# Mutating a nanobody against a caspase p20 domain protein

The starting design is a 121-residue nanobody modelled against a caspase family p20 domain-containing protein from the frog Eleutherodactylus coqui.

Target: MDYPEKGLCVIINMEEFSKGLDRREGSDCDVKSIEGVFEIIGFTVKVLTDETCPELLNSLKKVAEEDHSKRSCFVCVIMSHGKEGKFFCSDNKSFEDDKLFDLFNGKNCRSLVGKPKVFFLQVI

Starting nanobody: QVQLQESGGGLVQAGGSLRLSCAASRSLDGSIFMNWYRQPPGMQRELVATIASTGSKYYADSVKGRFTISRDRARNTVYLQMNSLKPEDTGVYYCNALLFDPRSGHFSIYWGQGTQVTVSS

Computed backbone of the complex, before any changes:
């Protein structure tokens, strides 16, 4: 990895849910922990908090549309409730993991082609 | 489940040294980062040092050249060697681990209970 910038680290944190799912207590401390670590190693960190699934999709599309050509890699950290293959947004709608991965594939995010794209999932 | 336990804190005069230990209840081979944070009196918790699974080490500017993070995989322990201590280094020091399971794609975050470090002038 010999690009001038390390890259983006997008942290998706769902703490409050509109229906039925328990509040994820302590998630703000966890976010600050992850944010601090990625910042000190050189990432630009963006935190998306308590978005609905439509809001999250829109935010992630904007991230995929950025020009990543000067960036070495992309990191995405998901912290929410979930099940195998999906996580929940603040509106209790589900977001498929594969949909997330597809937003940053070679077709949808050309400037990340051939670069590491790392997804960390903390779902409960 | 991983339990993290810090030790080695105490009272020390400015210019002195302390070595903090963070013992894990089981192997941390899945860890991507092991971290030391501190919380100075009346302030927010701040990152002090991190060691990546690759062995790469990173430090806050305020401690560079004075503090060294290291890892003993056999003892499941991470250390923070603190030299040339200043009163500004006073605070509660916390161990933190970010563990990743590549089979499930999940990661977990663990915090220790903290150990007090007090540096008198």
């Amino acid at each position: 990895m010999d690009y001038p910038e390390k890259g983006l680290c997008v942290i998706i944190n769902m703490e409050e849910f509109s229906k039925g799912l328990d509040r994820r207590e302590g998630s703000d401390c966890d976010v600050k922990s992850i944010e601090g670590v990625f910042e000190i190693i050189g990432f630009t960190v963006k935190v998306l908090t308590d978005e609905t699934c439509p809001e999250l999709l829109n935010s992630l599309k904007k991230v995929a549309e950025e020009d990543h050509s000067k960036r070495s890699c992309f990191v995405c950290v998901i912290m929410s409730h979930g099940k195998e293959g999906k996580f929940f947004c603040s509106d209790n709608k589900s977001f498929e993991d594969d949909k997330l991965f597809d937003l940053f594939n070679g077709k949808n995010c050309r400037s990340l082609v051939g670069k590491p794209k790392v997804f960390f999932l903390q779902v409960i | 489940q991983v339990q993290l336990q810090e030790s080695g804190g105490g009272l020390v005069q400015a210019g002195g040294s302390l070595r903090l230990s963070c013992a894990a209840s089981r192997s941390l081979d899945g860890s991507i980062f092991m971290n030391w944070y501190r919380q100075p009196p009346g302030m927010q918790r701040e990152l002090v040092a991190t060691i990546a699974s690759t062995g790469s080490k990173y430090y806050a500017d305020s401690v560079k050249g004075r503090f060294t993070i290291s890892r003993d995989r056999a003892r499941n322990t991470v250390y923070l060697q603190m030299n040339s201590l200043k009163p500004e280094d006073t605070g509660v020091y916390y161990c933190n681990a970010l563990l990743f399971d590549p089979r499930s794609g999940h990661f977990s975050i663990y915090w220790g209970q903290g150990t007090q470090v007090t540096v008198s002038s």

Every structure and every effect on binding here is computed, not measured. Numbering runs sequentially along each chain, not by an antibody scheme.

The nanobody covers two neighbouring surfaces. On a target helix, its F33 (CDR1), L47 (framework) and Y58 (CDR2) share a greasy patch formed by G36, V37, F38, I40 and I41, while its Y37 and N96 hydrogen-bond to target S33. CDR3 reaches the target's final stretch, F120 to V123, where binder F107 makes a backbone hydrogen bond with L121.

Mutations are always in the binder, and each step modifies the running best.

## Step 1: F33W+Y58F+I109V

Q: Where does F33W+Y58F+I109V stand relative to the starting design?

A: Behind it, in predicted binding. Originally, F33 rests on target V37, F38 and I41, Y58 on I40 and I41, and CDR3's I109 on D30 and I34. The variant cannot be placed reliably, and no single mutation can be blamed.

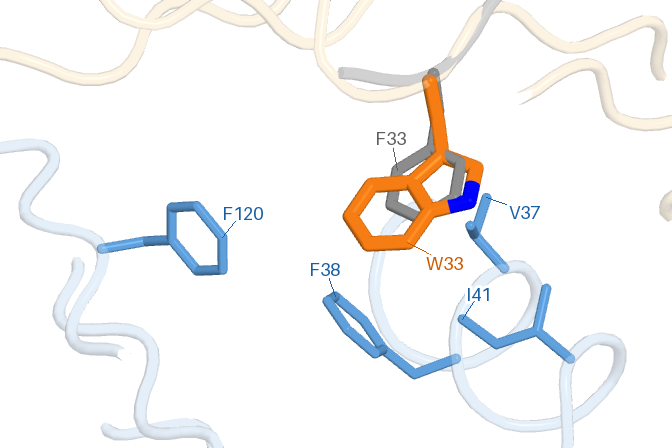
F33W laid onto the earlier pose near target V37, F38, I41 and F120, with the old side chain gray, the new one orange and target residues blue. The close-ups each come from a single predicted structure, whose polar contacts are dashed; the text goes by what most predictions agree on, which may be fewer bonds.

## Step 2: G105V

Q: Would G105V hurt the binder's grip?

A: Yes, it is predicted to weaken binding. G105 in CDR3 only grazes target F119, F120 and L121, and with valine the pose becomes uncertain. Branching close to the backbone may suit this loop poorly.

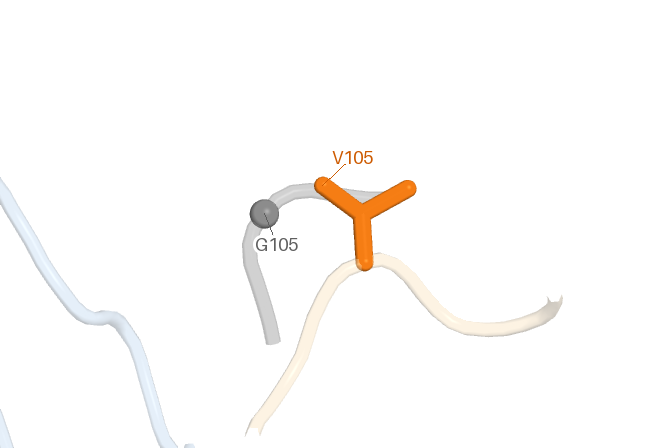
G105V, with no target residue near enough to draw.

## Step 3: Y58M+H106F+F107T

Q: Is Y58M+H106F+F107T an improvement?

A: No, it is a predicted step backward, with no dependable pose. In CDR3, H106 normally touches target L121 and V123, and F107 lies against I34, V77 and F120 to Q122. Small, polar threonine may replace that ring badly, but the mutations are not separated.

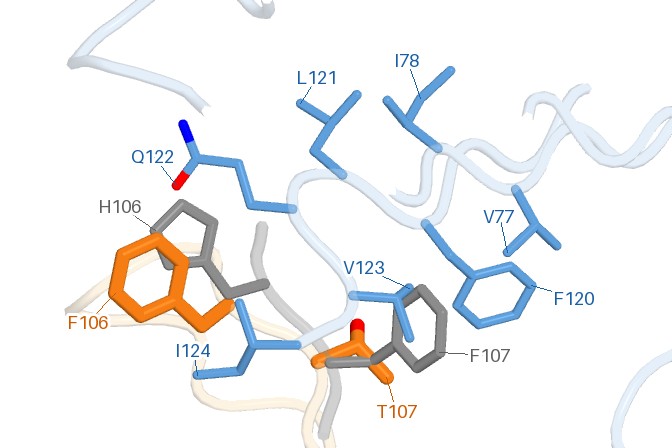
F107T and H106F with target V77, I78 and F120 to I124.

## Step 4: I32L+Y58F+I109L

Q: What's the verdict on I32L+Y58F+I109L?

A: Unfavourable, with weaker predicted binding. I32 in CDR1 originally leans on target F120. All three mutations are conservative, yet the modelled complex becomes unreliable, leaving no contacts to explain why.

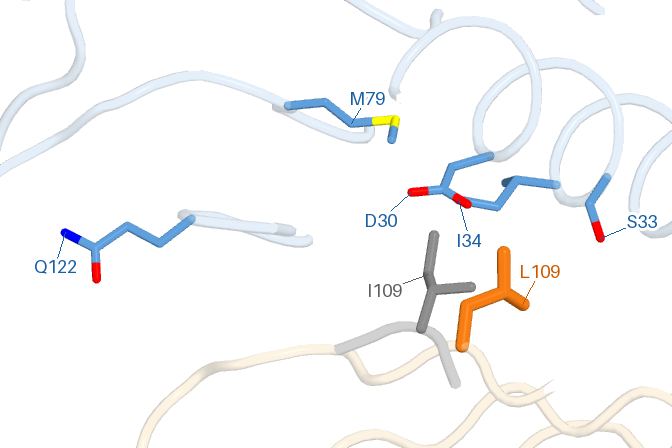
I109L with target D30, S33, I34, M79 and Q122.

## Step 5: I109A

Q: How does I109A compare with the running best?

A: It falls behind in predicted binding, and its placement is uncertain. Alanine probably removes too much of the side chain that meets target D30 and I34.

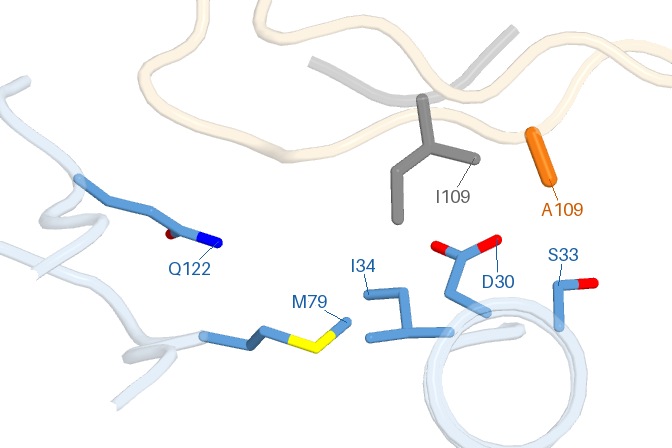
I109A with target D30, S33, I34, M79 and Q122.

## Step 6: G105R

Q: Would G105R loosen the binder's hold?

A: No, it is expected to tighten it, and becomes the running best. Where glycine made glancing contact, arginine packs against target F101 and L121 and forms a backbone hydrogen bond with L121. Binder F107 also gains target M79. Arginine's long, flexible stem may offer reach without valine's crowding near the backbone.

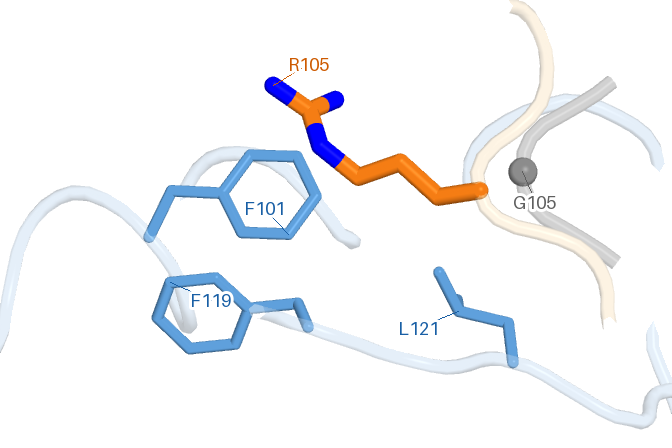
G105R with target F101, F119 and L121.

## Step 7: F100S

Q: Does F100S improve on the running best?

A: No, it is predicted to be on par, and is not kept. CDR3's F100 packs against target F120, whereas serine finds no lasting contact. The ring seems dispensable, perhaps because binder I32 and F107 also cover F120.

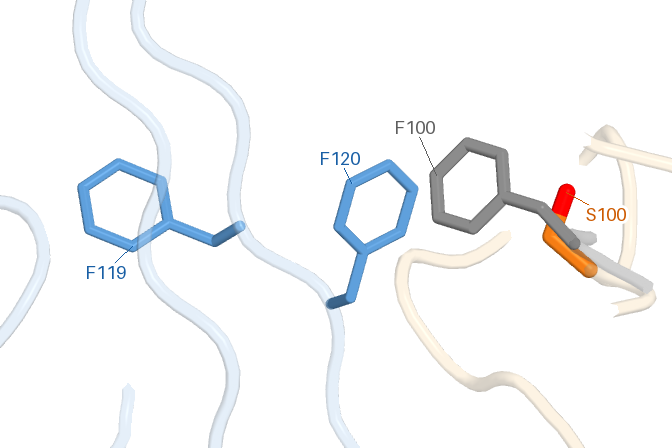
F100S with target F119 and F120.

## Step 8: Y58V

Q: What's the verdict on Y58V?

A: Strongly unfavourable, with much weaker predicted binding. Valine touches target I40 and I41 just as tyrosine does, so the partners alone do not explain the drop. A broad ring may cover them more fully.

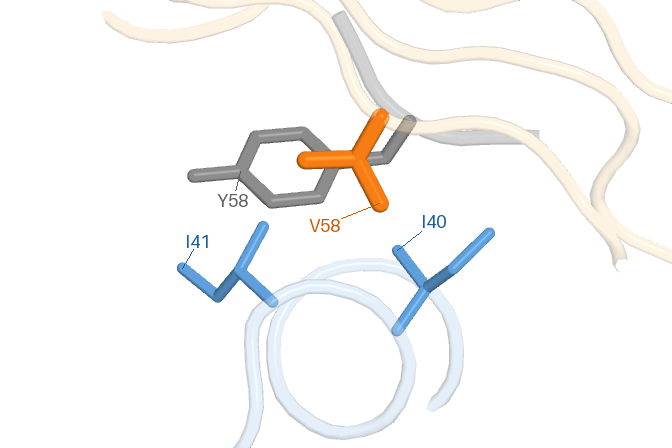
Y58V with target I40 and I41.

## Step 9: I109M

Q: Where does I109M stand against the running best?

A: Ahead in predicted binding, so it joins G105R. Methionine meets the same target residues, D30 and I34, so no new partner accounts for the gain. Given the result with alanine, a long, adaptable side chain plausibly fills this spot best.

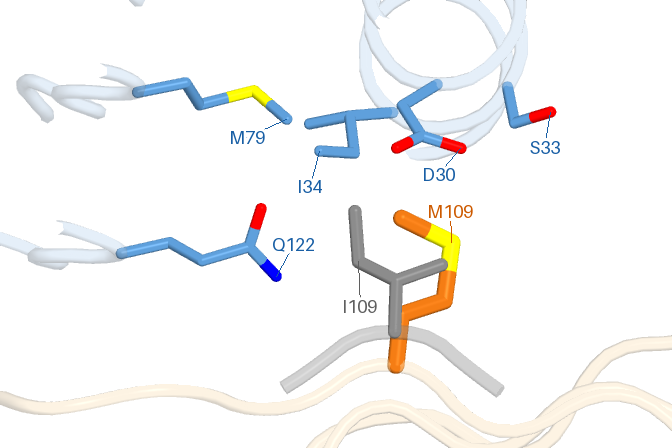
I109M with target D30, S33, I34, M79 and Q122.

## Step 10: H106S

Q: Would H106S hurt binding?

A: Yes, it is predicted to weaken it greatly. Histidine now only brushes target L121 and V123, and serine brushes L121 and Q122. However, neighbouring R105 loses both its packing and its backbone bond with L121, while M109 gains target S33. Position 106 may help hold the loop in shape.

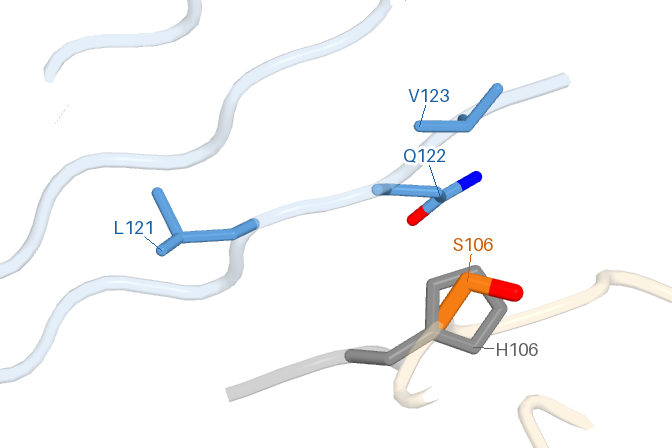
H106S with target L121, Q122 and V123.

## Step 11: R105K

Q: Is R105K an improvement?

A: No, it is a large predicted step backward. Lysine keeps the packing and backbone bond with target L121 but loses F101 and F119. Positive charge is apparently not enough; arginine's longer reach and flat guanidinium group may suit those aromatic rings.

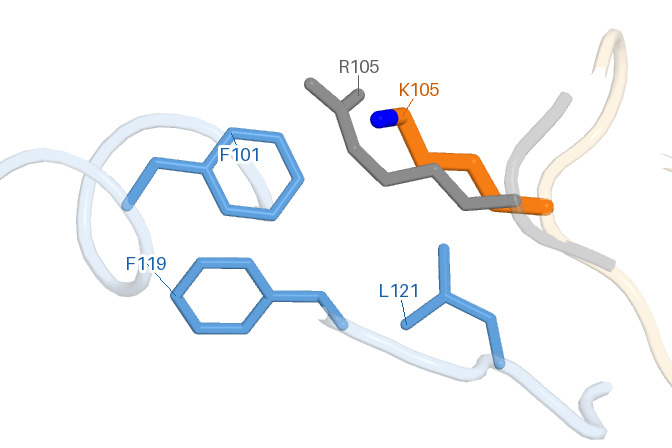
R105K with target F101, F119 and L121.

## Step 12: F107L

Q: What's the verdict on F107L?

A: Favourable: predicted binding improves, and leucine is carried forward. Phenylalanine's contacts with target I34, V77 and M79 disappear. Leucine packs on F120 and V123, and the backbone bonding moves from L121 to Q122 and I124. Binder M109 adds a backbone bond to I124 and gives up I34, which binder L98 picks up. The smaller hydrophobic side chain seems to let CDR3 pair along the target's strand.

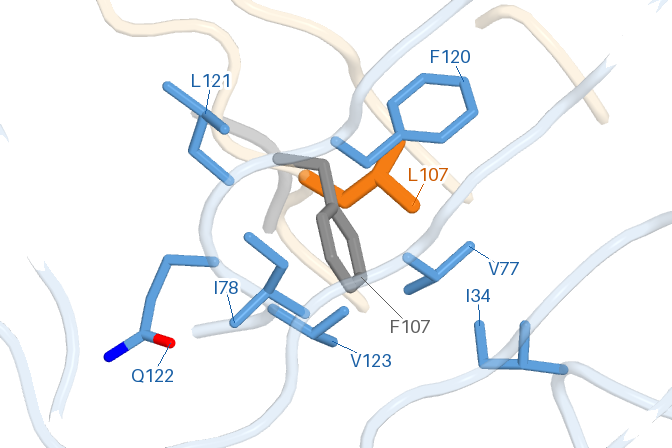
F107L with target I34, V77, I78 and F120 to V123.

## Step 13: L107K

Q: How does L107K compare with the running best?

A: Far behind, in predicted binding. Lysine holds no stable contact, forfeiting leucine's packing and backbone bonds. Binder R105 loses its bond to target L121, L47 loses G36, and I34 passes from L98 back to M109. A charge is probably unwelcome beside hydrophobic F120 and V123.

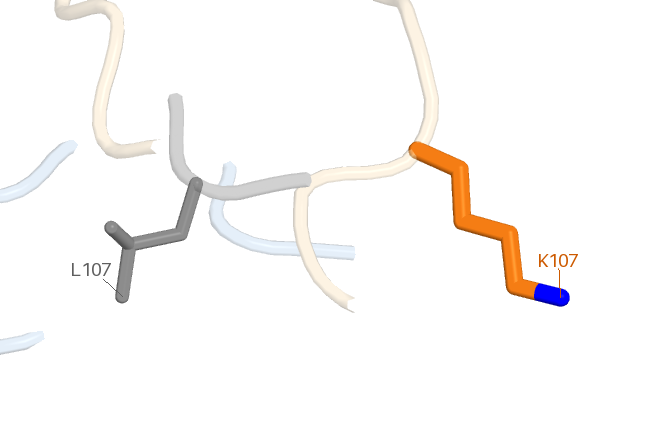
L107K, with the old binder laid onto the new pose and no target residue near enough to draw.

## Step 14: R105F

Q: Would R105F hurt the binder's grip?

A: Yes, binding is expected to weaken. Phenylalanine keeps the packing and backbone bond with target L121 but, like lysine, misses F101. Binder H106 also loses L121. Reaching F101 may be what sets arginine apart.

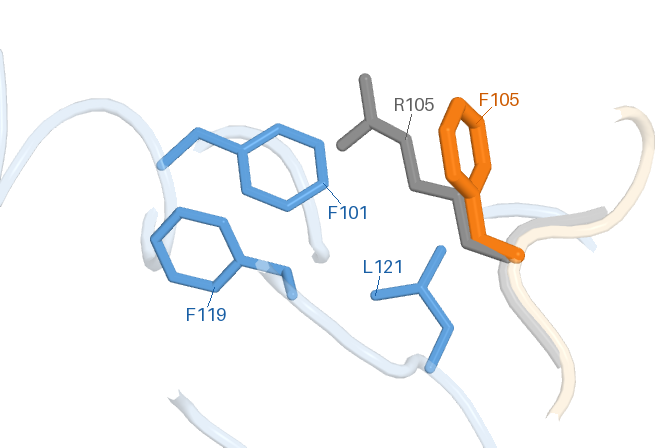
R105F with target F101, F119 and L121.

## Step 15: K57P

Q: Is K57P an improvement?

A: No, predicted binding is about level, so lysine stays. Neither residue at this CDR2 position makes sustained contact with the target, which may explain the tolerance.

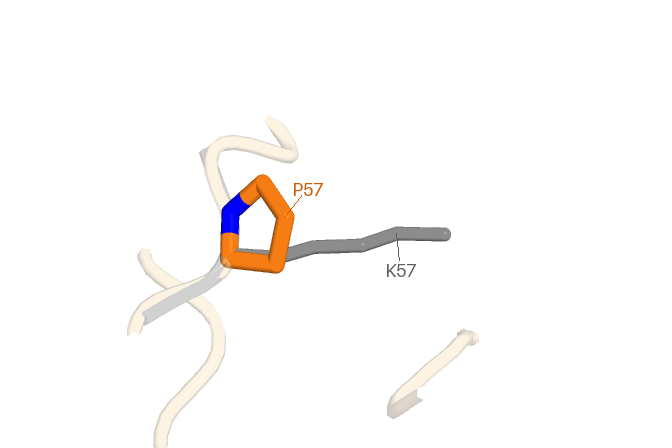
K57P, with no target residue near enough to draw.

## Step 16: Y58F+S104G+L107F

Q: What's the verdict on Y58F+S104G+L107F?

A: Strongly unfavourable, with much weaker predicted binding. F58 still covers target I40 and I41, while G104 in CDR3 loses serine's faint touch on L121. F107 returns to I34 and V77, bonding to the L121 backbone instead of Q122 and I124. Binder R105 loses packing on L121, and H106 on Q122. Undoing step 12 probably contributes, though the other mutations may too.

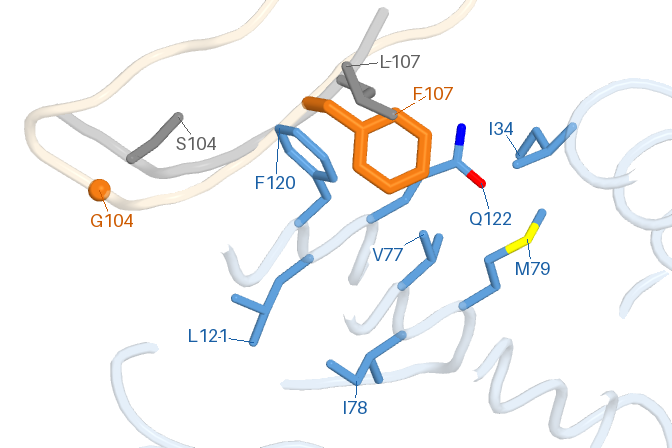
L107F and S104G with target I34, V77 to M79 and F120 to Q122.

## Step 17: G30N+H106T+S108Y

Q: Where does G30N+H106T+S108Y stand relative to the running best?

A: Ahead in predicted binding, and all three are kept. Histidine packed on target L121 and Q122; threonine hydrogen-bonds to Q122 and packs on Q122 and I124. Y108 in CDR3 turns serine's slight touch on I124 into packing. Position 30 in CDR1 stays out of contact, and binder L98 loses I34. The new strand contacts plausibly help, but no mutation is isolated.

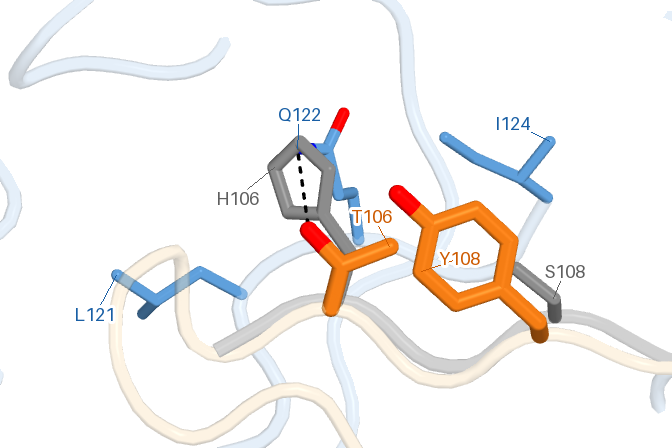
H106T and S108Y with target L121, Q122 and I124.

## The final design

The overall best carries G30N+G105R+H106T+F107L+S108Y+I109M. Its modelled interface is confident, and its predicted binding is far better than the start's.

Final nanobody: QVQLQESGGGLVQAGGSLRLSCAASRSLDNSIFMNWYRQPPGMQRELVATIASTGSKYYADSVKGRFTISRDRARNTVYLQMNSLKPEDTGVYYCNALLFDPRSRTLYMYWGQGTQVTVSS

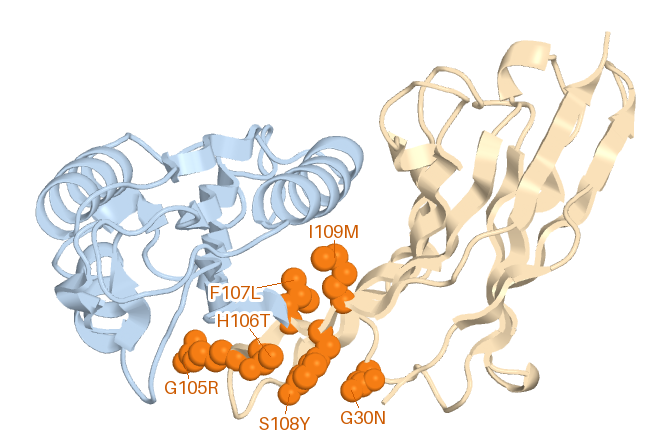
The whole final complex, target pale blue and binder pale orange, with side chains that differ from the start as orange spheres.

## What this target wants

The predictions favor a CDR3 that runs along target L121 to I124, making backbone hydrogen bonds from binder positions 105, 107 and 109. They prefer arginine at 105, reaching target F101; leucine at 107, against F120 and V123; and methionine at 109, against D30 and I34. Threonine at 106 and tyrosine at 108 fit beside Q122 and I124, although they are supported only as part of a combination.

On the helix, the favored design retains hydrophobic cover from binder F33, L47 and Y58, plus Y37's hydrogen bond to target S33. Of these, only position 58 is tested alone, and tyrosine does far better there than valine. Binder positions 57 and 100 tolerate the mutations tried.

The predictions argue against valine, lysine or phenylalanine at 105, serine at 106, lysine at 107 and alanine at 109. Even a mutation that preserves charge or contact partners can be costly in predicted binding.